The starting design is a 94-residue helical minibinder that lays its first two helices against patatin from Micromonosporaceae. The structures and binding effects described here are all computed, and none has been measured.

Target sequence: METALVLGAGGITGIAWHLGLITGLREAGVDLTDAGLVVGTSAGSVTGTLITAGVDPVDAQRLEARLGASDPPIRPDWARGAQAYALLNDEERDPAAIRAAVGALAVSANVIAEEPYVESLARRLPVQQWPERRLLITAVDAGSGEPVVWDRSSGVSLRRAVAASCAVPCIFPAVTIDGRPYMDGGVRSGTNADLAAEARRVVVLAPLAPVRMRGAPAAEIDGLRQRSKVALVAPDDLALAALGPNPFDATRWEPAIEAAIAQGHRVAPEVAAVWLG

Starting binder sequence: HKENSKFYLYEHYYYTEELQDPDEDIDVVIEVLEIFVDVLRKKSEKGRLTKEEVEEYADILIRVAEKHKSITDDEEKKEELQELLEELAEILKQ

The two are predicted to dock like this:
């Protein structure tokens, strides 16, 4: 495996930032759409699906803008969500026990119904089957707290894998697959970049790295760098201003795209050193 | 190297925008604030945040607490919110 693209969590504005950055890098001569492996977490599973399915990033920008504007309102369970937030910020407990406790909150949360959620997300995906290219989609078993990784051989439909990967605890419903509930892969890591360890060259696009605990865990990046060349790209200050602080604010879509394209041009030399050198 | 040097902007802004709504259930607002104040205190005590980050995080929580304190006519809830504001002030002194 020569190259991997790791696409981190980040909501609607994270998808915009992914697509803009990939576009800007390509304009500057660095084509991340050619990755041999793509790892997608949450927002990154949406972007990863589009990229591995061969959807041009510019076309994807137009499609997502149109569909994002029609999404139903988000209806979080605020109290359970705050409890999940506190658990994820607890540095003393066993991580697996924390994830299981977050899973219990996610399953019990008063949010929108599962099947309408899965259907609304499926409308955003222009493909019905797993692409032939290697795509890994991350999630967490809400019952056990165990991380899971799905690909085209897993026996899980693409639409449900993406929906589960995007199922932020207490904001969206846990997604049932083969009788078990699953939640957002960001509960384990905002990037899950350690899944790219077989690649010699890794680019990580991490929308939440500057603003969320575990948005891009340093241990994952440090571990990869023992055997691989790694570029970690997070929104810079101009991109953060454009994305705004609410990852679900669809009004930020176009500003986020524009800022991400500009950032792609600025970081292209650093990314090229990893991707092409 | 701190892992989430701007962690306060993502979750706290999202909650601040939603929980300042005067129609939000004040019991839910207080419960969320209690949880977030506790997280801030622990992160501050462990040196996970710069002094500037603690101040910015606390300011977000102060704004939510002050908003609801100013609009409720329930004296017990005013006292609960005042206690949270006093706790935030203690965190800021450190």

The target's Trp78 is surrounded by binder Tyr14, Tyr15, Glu18 and Leu19 from helix 1, and by Val28 and Val32 from helix 2. The target's Tyr85 meets binder Phe7, Glu11, Phe36 and Val39. Further along, binder Lys43, Lys46 and Arg48 form salt bridges with an acidic target loop carrying Glu91 and Glu92.

Every swap is made in the binder, and each variant is compared with the parent, the best design up to that point.

## R48K

Is the R48K variant predicted to be a poorer binder than the parent?

Prediction: Yes, a poorer binder. In the loop after helix 2, Arg48 both rests against target Glu91 and pairs with its charge. Lysine keeps the salt bridge but loses the packing, and the binder shifts. Arginine's broad, flat end may offer something that charge alone does not. The parent stays.

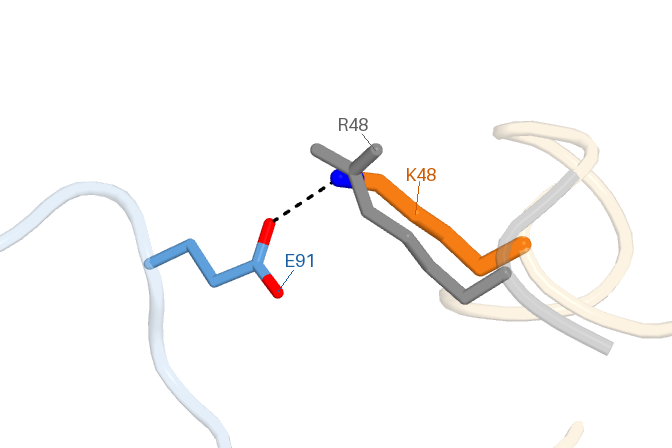
R48K beside target Glu91, with the old side chain in gray, the new one in orange and the target in blue. Only one of the repeated predictions is pictured each time, with dashes for its possible hydrogen bonds; the text follows the consensus of the predictions, so the two can differ.

## F36R

Is the F36R variant expected to bind more tightly or more loosely than the parent?

Prediction: Far more loosely. Phe36, on helix 2, lies against target Ala82 and Tyr85. With arginine there, the binder cannot be placed reliably, so there are no new contacts to read. A charge is probably costly to bury in this nonpolar patch. The swap is dropped.

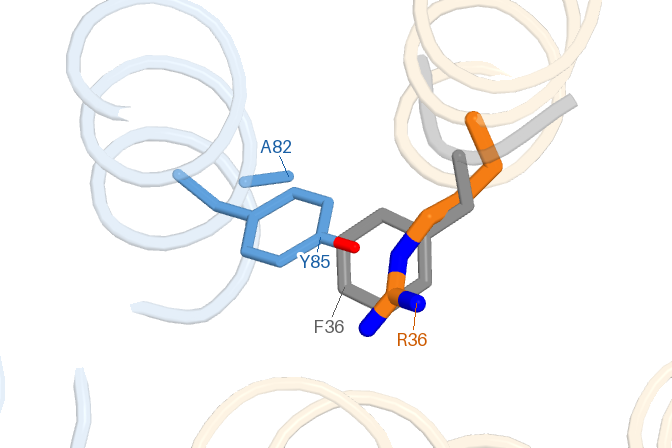
F36R with target Ala82 and Tyr85.

## E11K

Does E11K improve the binder's computed affinity?

Prediction: No, affinity drops. Glu11, on helix 1, leans on target Tyr85, whereas lysine only grazes target Pro245 and Pro247. The binder shifts: its Tyr10 and Tyr14 pick up Tyr85, but Tyr10 loses target Leu208 and Val211, and binder Phe7 trades target Arg212 for Met213. Lysine seems a poor fit beside Tyr85, and it is not kept.

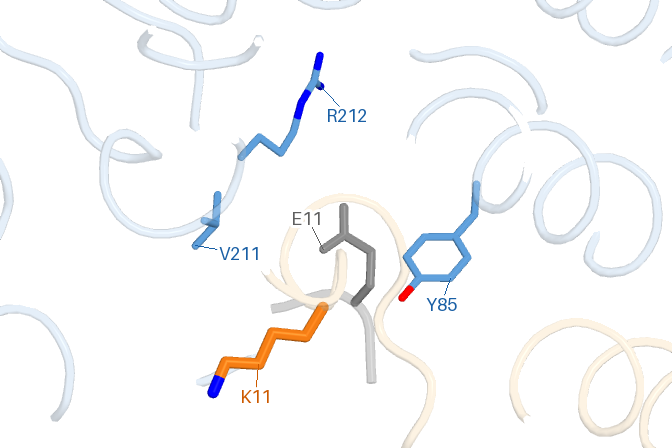
E11K with target Tyr85, Val211 and Arg212.

## V32I+R48Y

Does V32I+R48Y leave modelled binding better or worse than the parent's?

Prediction: Worse. On helix 2, Ile32 touches target Trp78 and Ala82 just as valine does. In the loop, Tyr48 still lies against target Glu91, but a hydrogen bond replaces the salt bridge. The binder adopts a different pose. Either the added bulk or the lost charge could be responsible, and neither swap is retained.

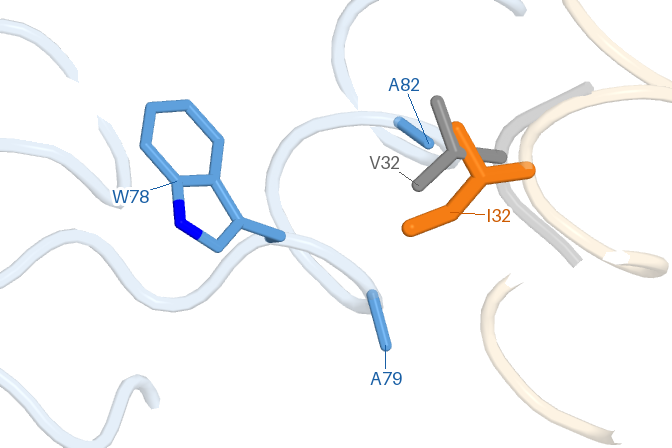
V32I with target Trp78, Ala79 and Ala82.

## E3Q+E24H

Is the E3Q+E24H variant a poorer predicted binder than the parent?

Prediction: No, it is a better binder. Both positions lie in loops. Glu3 brushes target Ala209, while Gln3 has no lasting contact. Glu24 hardly reaches target Trp78, while His24 settles against it. Binder Phe7 also loses target Arg212. A histidine ring against tryptophan is a plausible source of the gain, but the two swaps are not tested apart. This variant becomes the parent.

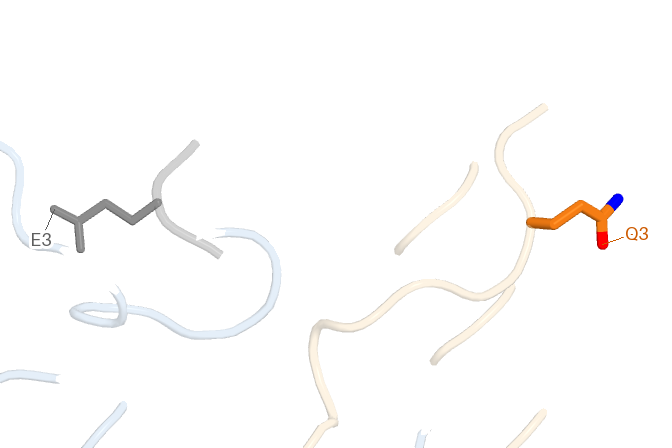
E3Q, with the old binder laid onto the new pose and no target residue near enough to draw.

## F7A

Would you expect the F7A variant to bind more tightly or more loosely than the parent?

Prediction: Neither; it binds about as well. Phe7, at the start of helix 1, touches target Tyr85. Alanine makes no consistent contact, and the binder shifts. This ring appears dispensable, perhaps because other binder residues also cover Tyr85. The parent keeps Phe7.

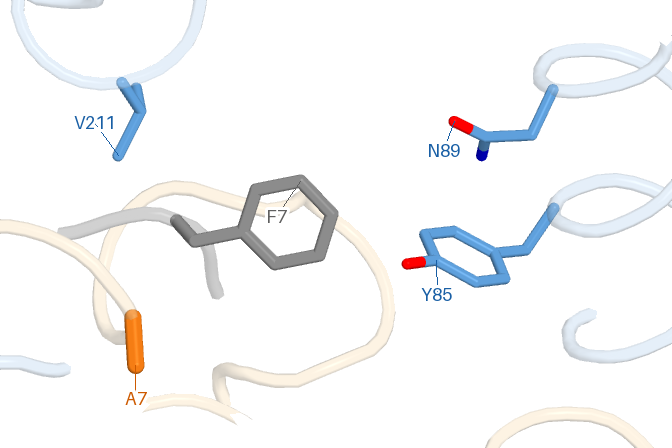
F7A with target Tyr85, Asn89 and Val211.

## E18W

Does E18W raise the predicted affinity for the target?

Prediction: No, affinity drops sharply. Position 18 on helix 1 meets target Trp78 with either side chain, but the pose shifts. Binder His24 loses Trp78, while Lys43 loses its salt bridge to target Glu91 and Arg48 its packing there. New contacts from binder Tyr8, Tyr10 and Tyr14 evidently do not compensate. The large ring may crowd an already well-covered site. The swap is discarded.

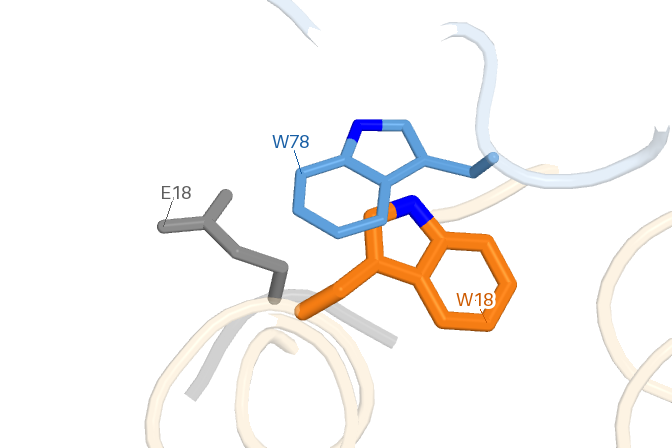
E18W with target Trp78, the old binder laid onto the new pose.

## H12S+L19K

Is computed binding better or worse with H12S+L19K?

Prediction: Much worse. Both swaps are on helix 1. His12 only skims target Pro245, and Leu19 helps enclose target Trp78. In the variant the binder sits differently, with Ser12 against Trp78 and Lys19 lacking a stable partner. Replacing a hydrophobic neighbor of Trp78 with a charge is a likely cost, though the serine may share the blame. The parent stands.

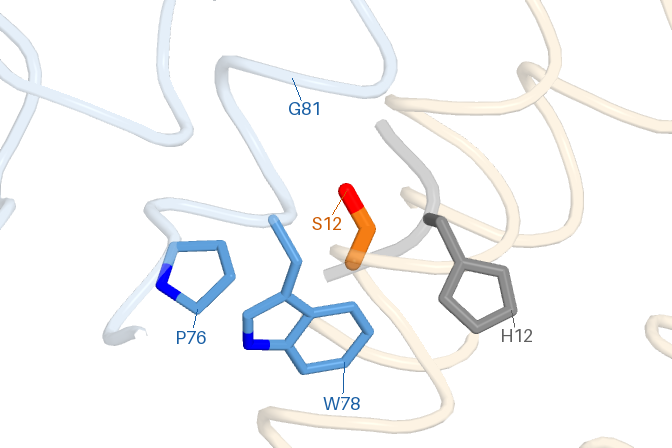
H12S with target Pro76, Trp78 and Gly81, the old binder laid onto the new pose.

## E11Y

Is the E11Y variant modelled as a poorer binder than the parent?

Prediction: No, it is a better binder. Glu11 touches only Tyr85 on the target. Tyrosine keeps that contact, reaches target Gly81, Leu88, Val168 and Ile171, and forms a hydrogen bond to the backbone of Pro169. The binder shifts, bringing its Lys6 onto target Pro210 and its Phe7 onto Val168 and Pro169.

This largely nonpolar pocket seems to suit a ring with a polar tip, which neither glutamate nor lysine provides. The ring can fill the space while the hydroxyl pairs with the backbone. E11Y is carried forward.

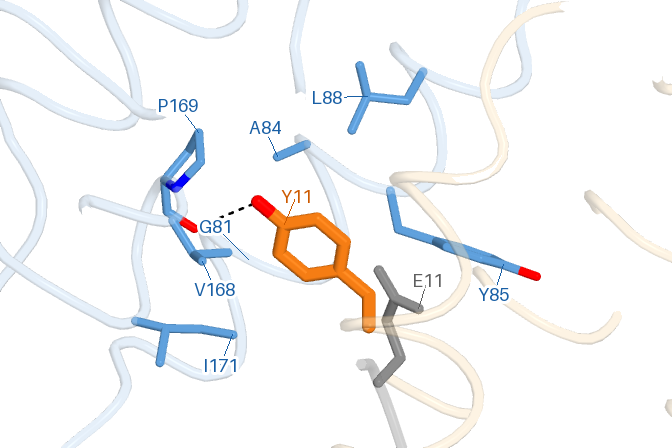
E11Y among target Gly81, Ala84, Tyr85, Leu88, Val168, Pro169 and Ile171.

## F36R with Tyr11 in place

On this parent, is the F36R variant predicted to bind more tightly or more loosely?

Prediction: More loosely. Arg36 keeps phenylalanine's contact with target Tyr85 but loses Ala82, and binder Tyr15 loses Ala82 as well. The penalty is milder than before, yet both results suggest that this patch prefers a nonpolar partner. Phe36 stays.

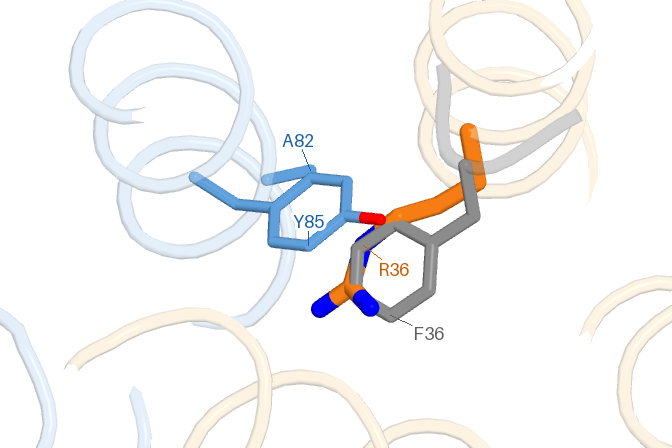
F36R beside target Ala82 and Tyr85.

## H12F

Does H12F improve the modelled affinity?

Prediction: Yes, affinity improves. In the current pose, His12 on helix 1 lies against target Tyr85 and hydrogen-bonds to it. Phenylalanine gives up the bond and keeps the packing, while binder Tyr8 gains target Leu88. A nonpolar ring sheds water more easily than histidine does, which may outweigh the lost bond. H12F joins the parent.

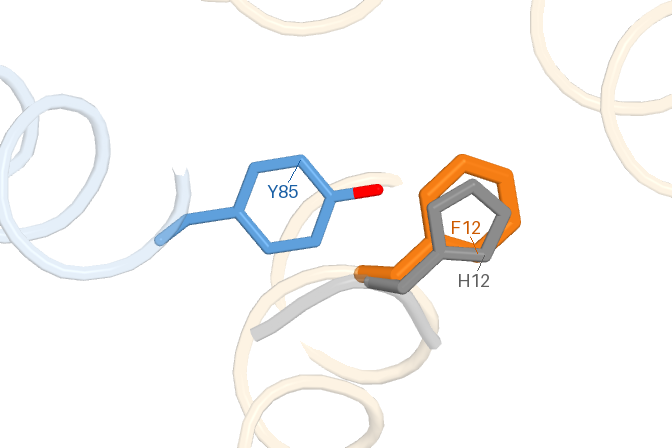
H12F with target Tyr85.

## N4G+K6E

Does N4G+K6E leave predicted binding better or worse?

Prediction: Neither; binding looks about equal. Both positions are in the loop before helix 1. Neither Asn4 nor Gly4 holds a target contact. Lys6 rests on target Pro210, whereas Glu6 lies against Leu208 and Ala216. Binder Glu18 also loses a hydrogen bond to target Asn246. The loop seems able to exchange partners at little cost. The parent is unchanged.

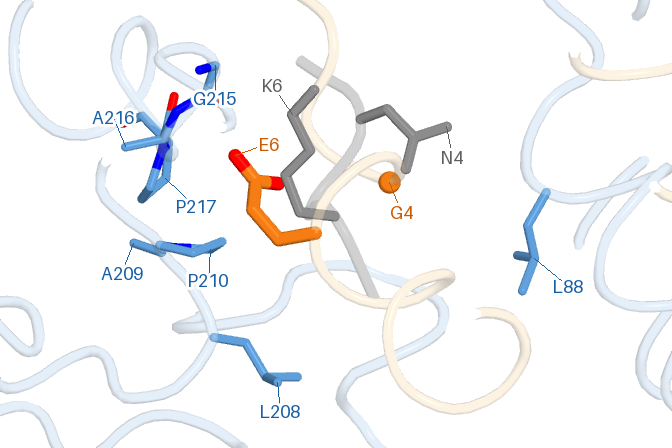
N4G+K6E with target Leu88, Leu208, Ala209, Pro210, Gly215, Ala216 and Pro217.

## Y57R

Is the Y57R variant expected to be a poorer binder than the parent?

Prediction: No, an equivalent binder. Tyr57, on helix 3, has no regular contact with the target, and arginine only brushes target Tyr85 and Met213. Binder Tyr14 loses target Trp78 without an evident penalty. Position 57 is probably too peripheral to matter much, and the swap is not adopted.

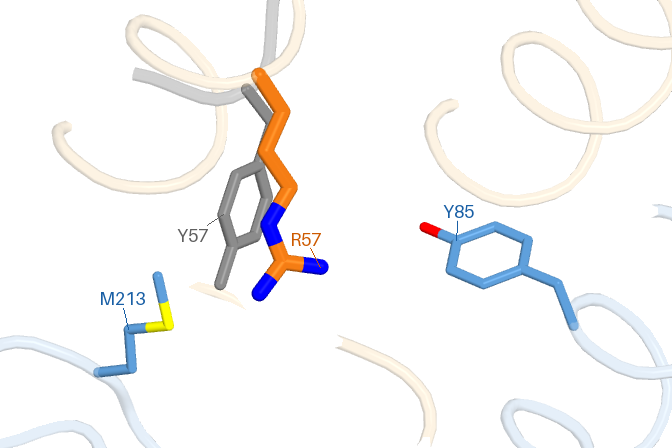
Y57R with target Tyr85 and Met213.

## K6E

With K6E alone, is computed binding tighter or looser than the parent's?

Prediction: Neither; the variant binds about as well. The loop side chain moves from target Pro210 to Arg214. Although glutamate and arginine carry opposite charges, they touch without forming a salt bridge, so the swap may simply trade one modest contact for another. Lys6 remains.

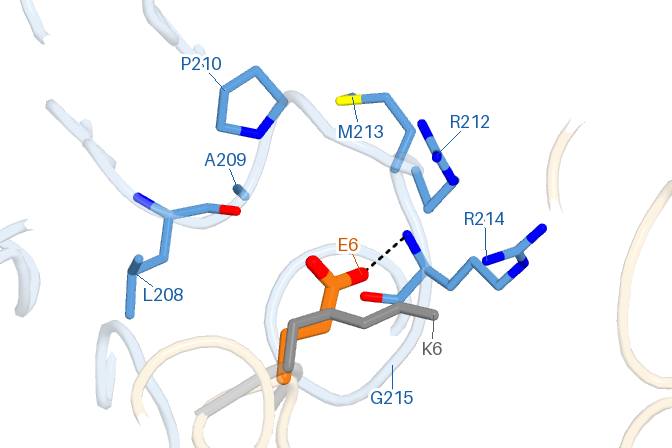
K6E with the target loop that includes Leu208, Pro210, Arg212 and Arg214.

## Y13I

Is Y13I predicted to improve affinity?

Prediction: No, affinity is steady. Tyr13 on helix 1 sits against target Pro245, and isoleucine does the same. The proline apparently needs only some hydrophobic surface, which either a ring or a branched chain can supply. The parent keeps its tyrosine.

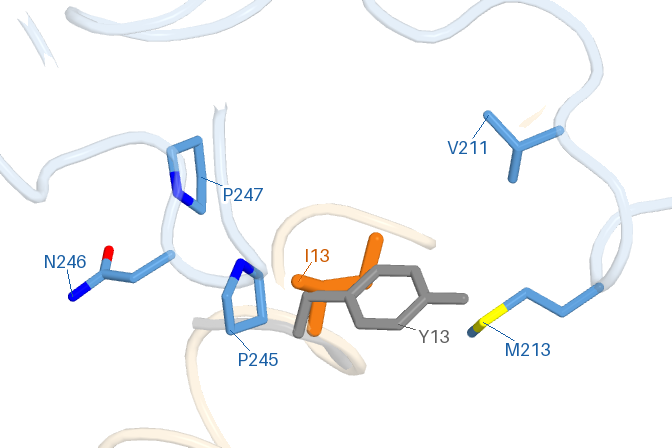
Y13I with target Val211, Met213, Pro245, Asn246 and Pro247.

## F7M

Does F7M leave the binder with better or worse expected binding?

Prediction: Neither; binding looks about equal. Phe7 now nestles against target Val168, Pro169, Asp184, Gly186 and Val187. Methionine makes only glancing contacts, with target Tyr85, Asn89 and Arg212 through Arg214. Binder Ser5 loses its hydrogen bond to the target's Gly186 backbone, Tyr11 loses target Leu88, and Lys43 moves its hydrogen bond with target Asn89 to that residue's backbone. The contacts do not explain why these losses cost so little. Phe7 is retained.

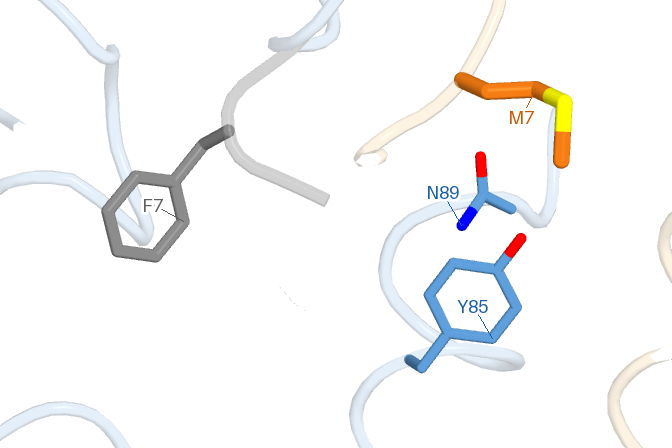
F7M with target Tyr85 and Asn89, the old binder laid onto the new pose.

## K6E+Y8A

Is the K6E+Y8A variant computed to be a poorer binder than the parent?

Prediction: No, an equivalent binder. Position 6 leaves target Pro210 and scarcely reaches Leu208 and Ala209. On helix 1, Tyr8 covers target Tyr85, Leu88 and Asn89, of which alanine keeps only Tyr85. Binder Ser5 again loses its bond to target Gly186. New contacts, from binder Tyr14 to target Ile74 and from binder Glu53 to target Met213, may offset the losses. Neither swap is kept.

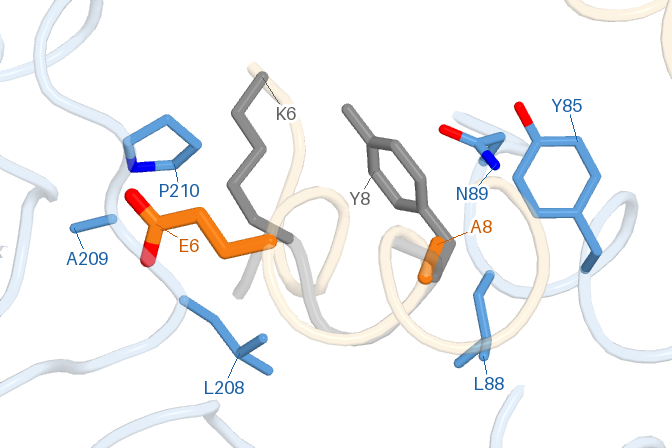
K6E+Y8A with target Tyr85, Leu88, Asn89, Leu208, Ala209 and Pro210.

## What this target wants

The best design overall carries E3Q+E11Y+H12F+E24H. It is predicted to bind far better than the starting design, and its interface is modelled with confidence.

Final binder sequence: HKQNSKFYLYYFYYYTEELQDPDHDIDVVIEVLEIFVDVLRKKSEKGRLTKEEVEEYADILIRVAEKHKSITDDEEKKEELQELLEELAEILKQ

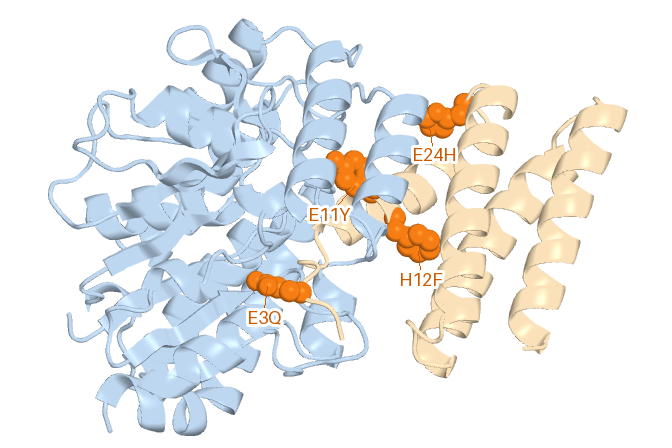
The final complex, with the target in pale blue, the binder in pale orange and the side chains that differ from the start as orange spheres.

The predictions favor an aromatic face on helix 1. The clearest evidence is for tyrosine at binder position 11, which fills the pocket between target Tyr85 and Val168 and bonds to the Pro169 backbone, and for phenylalanine at position 12 against Tyr85. Binder Tyr10, Tyr14 and Tyr15 also make broad contacts, though no swap tests them.

The predictions also favor keeping binder Phe36 over target Ala82 and Tyr85, and binder Arg48 beside the target's acidic loop, where Lys43 and Lys46 add salt bridges. Around target Trp78, the favored design keeps binder Glu18, Leu19 and Val32 and adds His24, although the evidence for the last three comes only from paired swaps. Binder positions 4, 6, 7, 8, 13 and 57 tolerate the swaps tried, without predicted gain.

The swaps to avoid, on these predictions, are a positive charge at position 11 or 36, a bulky tryptophan at 18 and lysine in place of Arg48. Putting a charge in place of Leu19 is probably unfavorable too.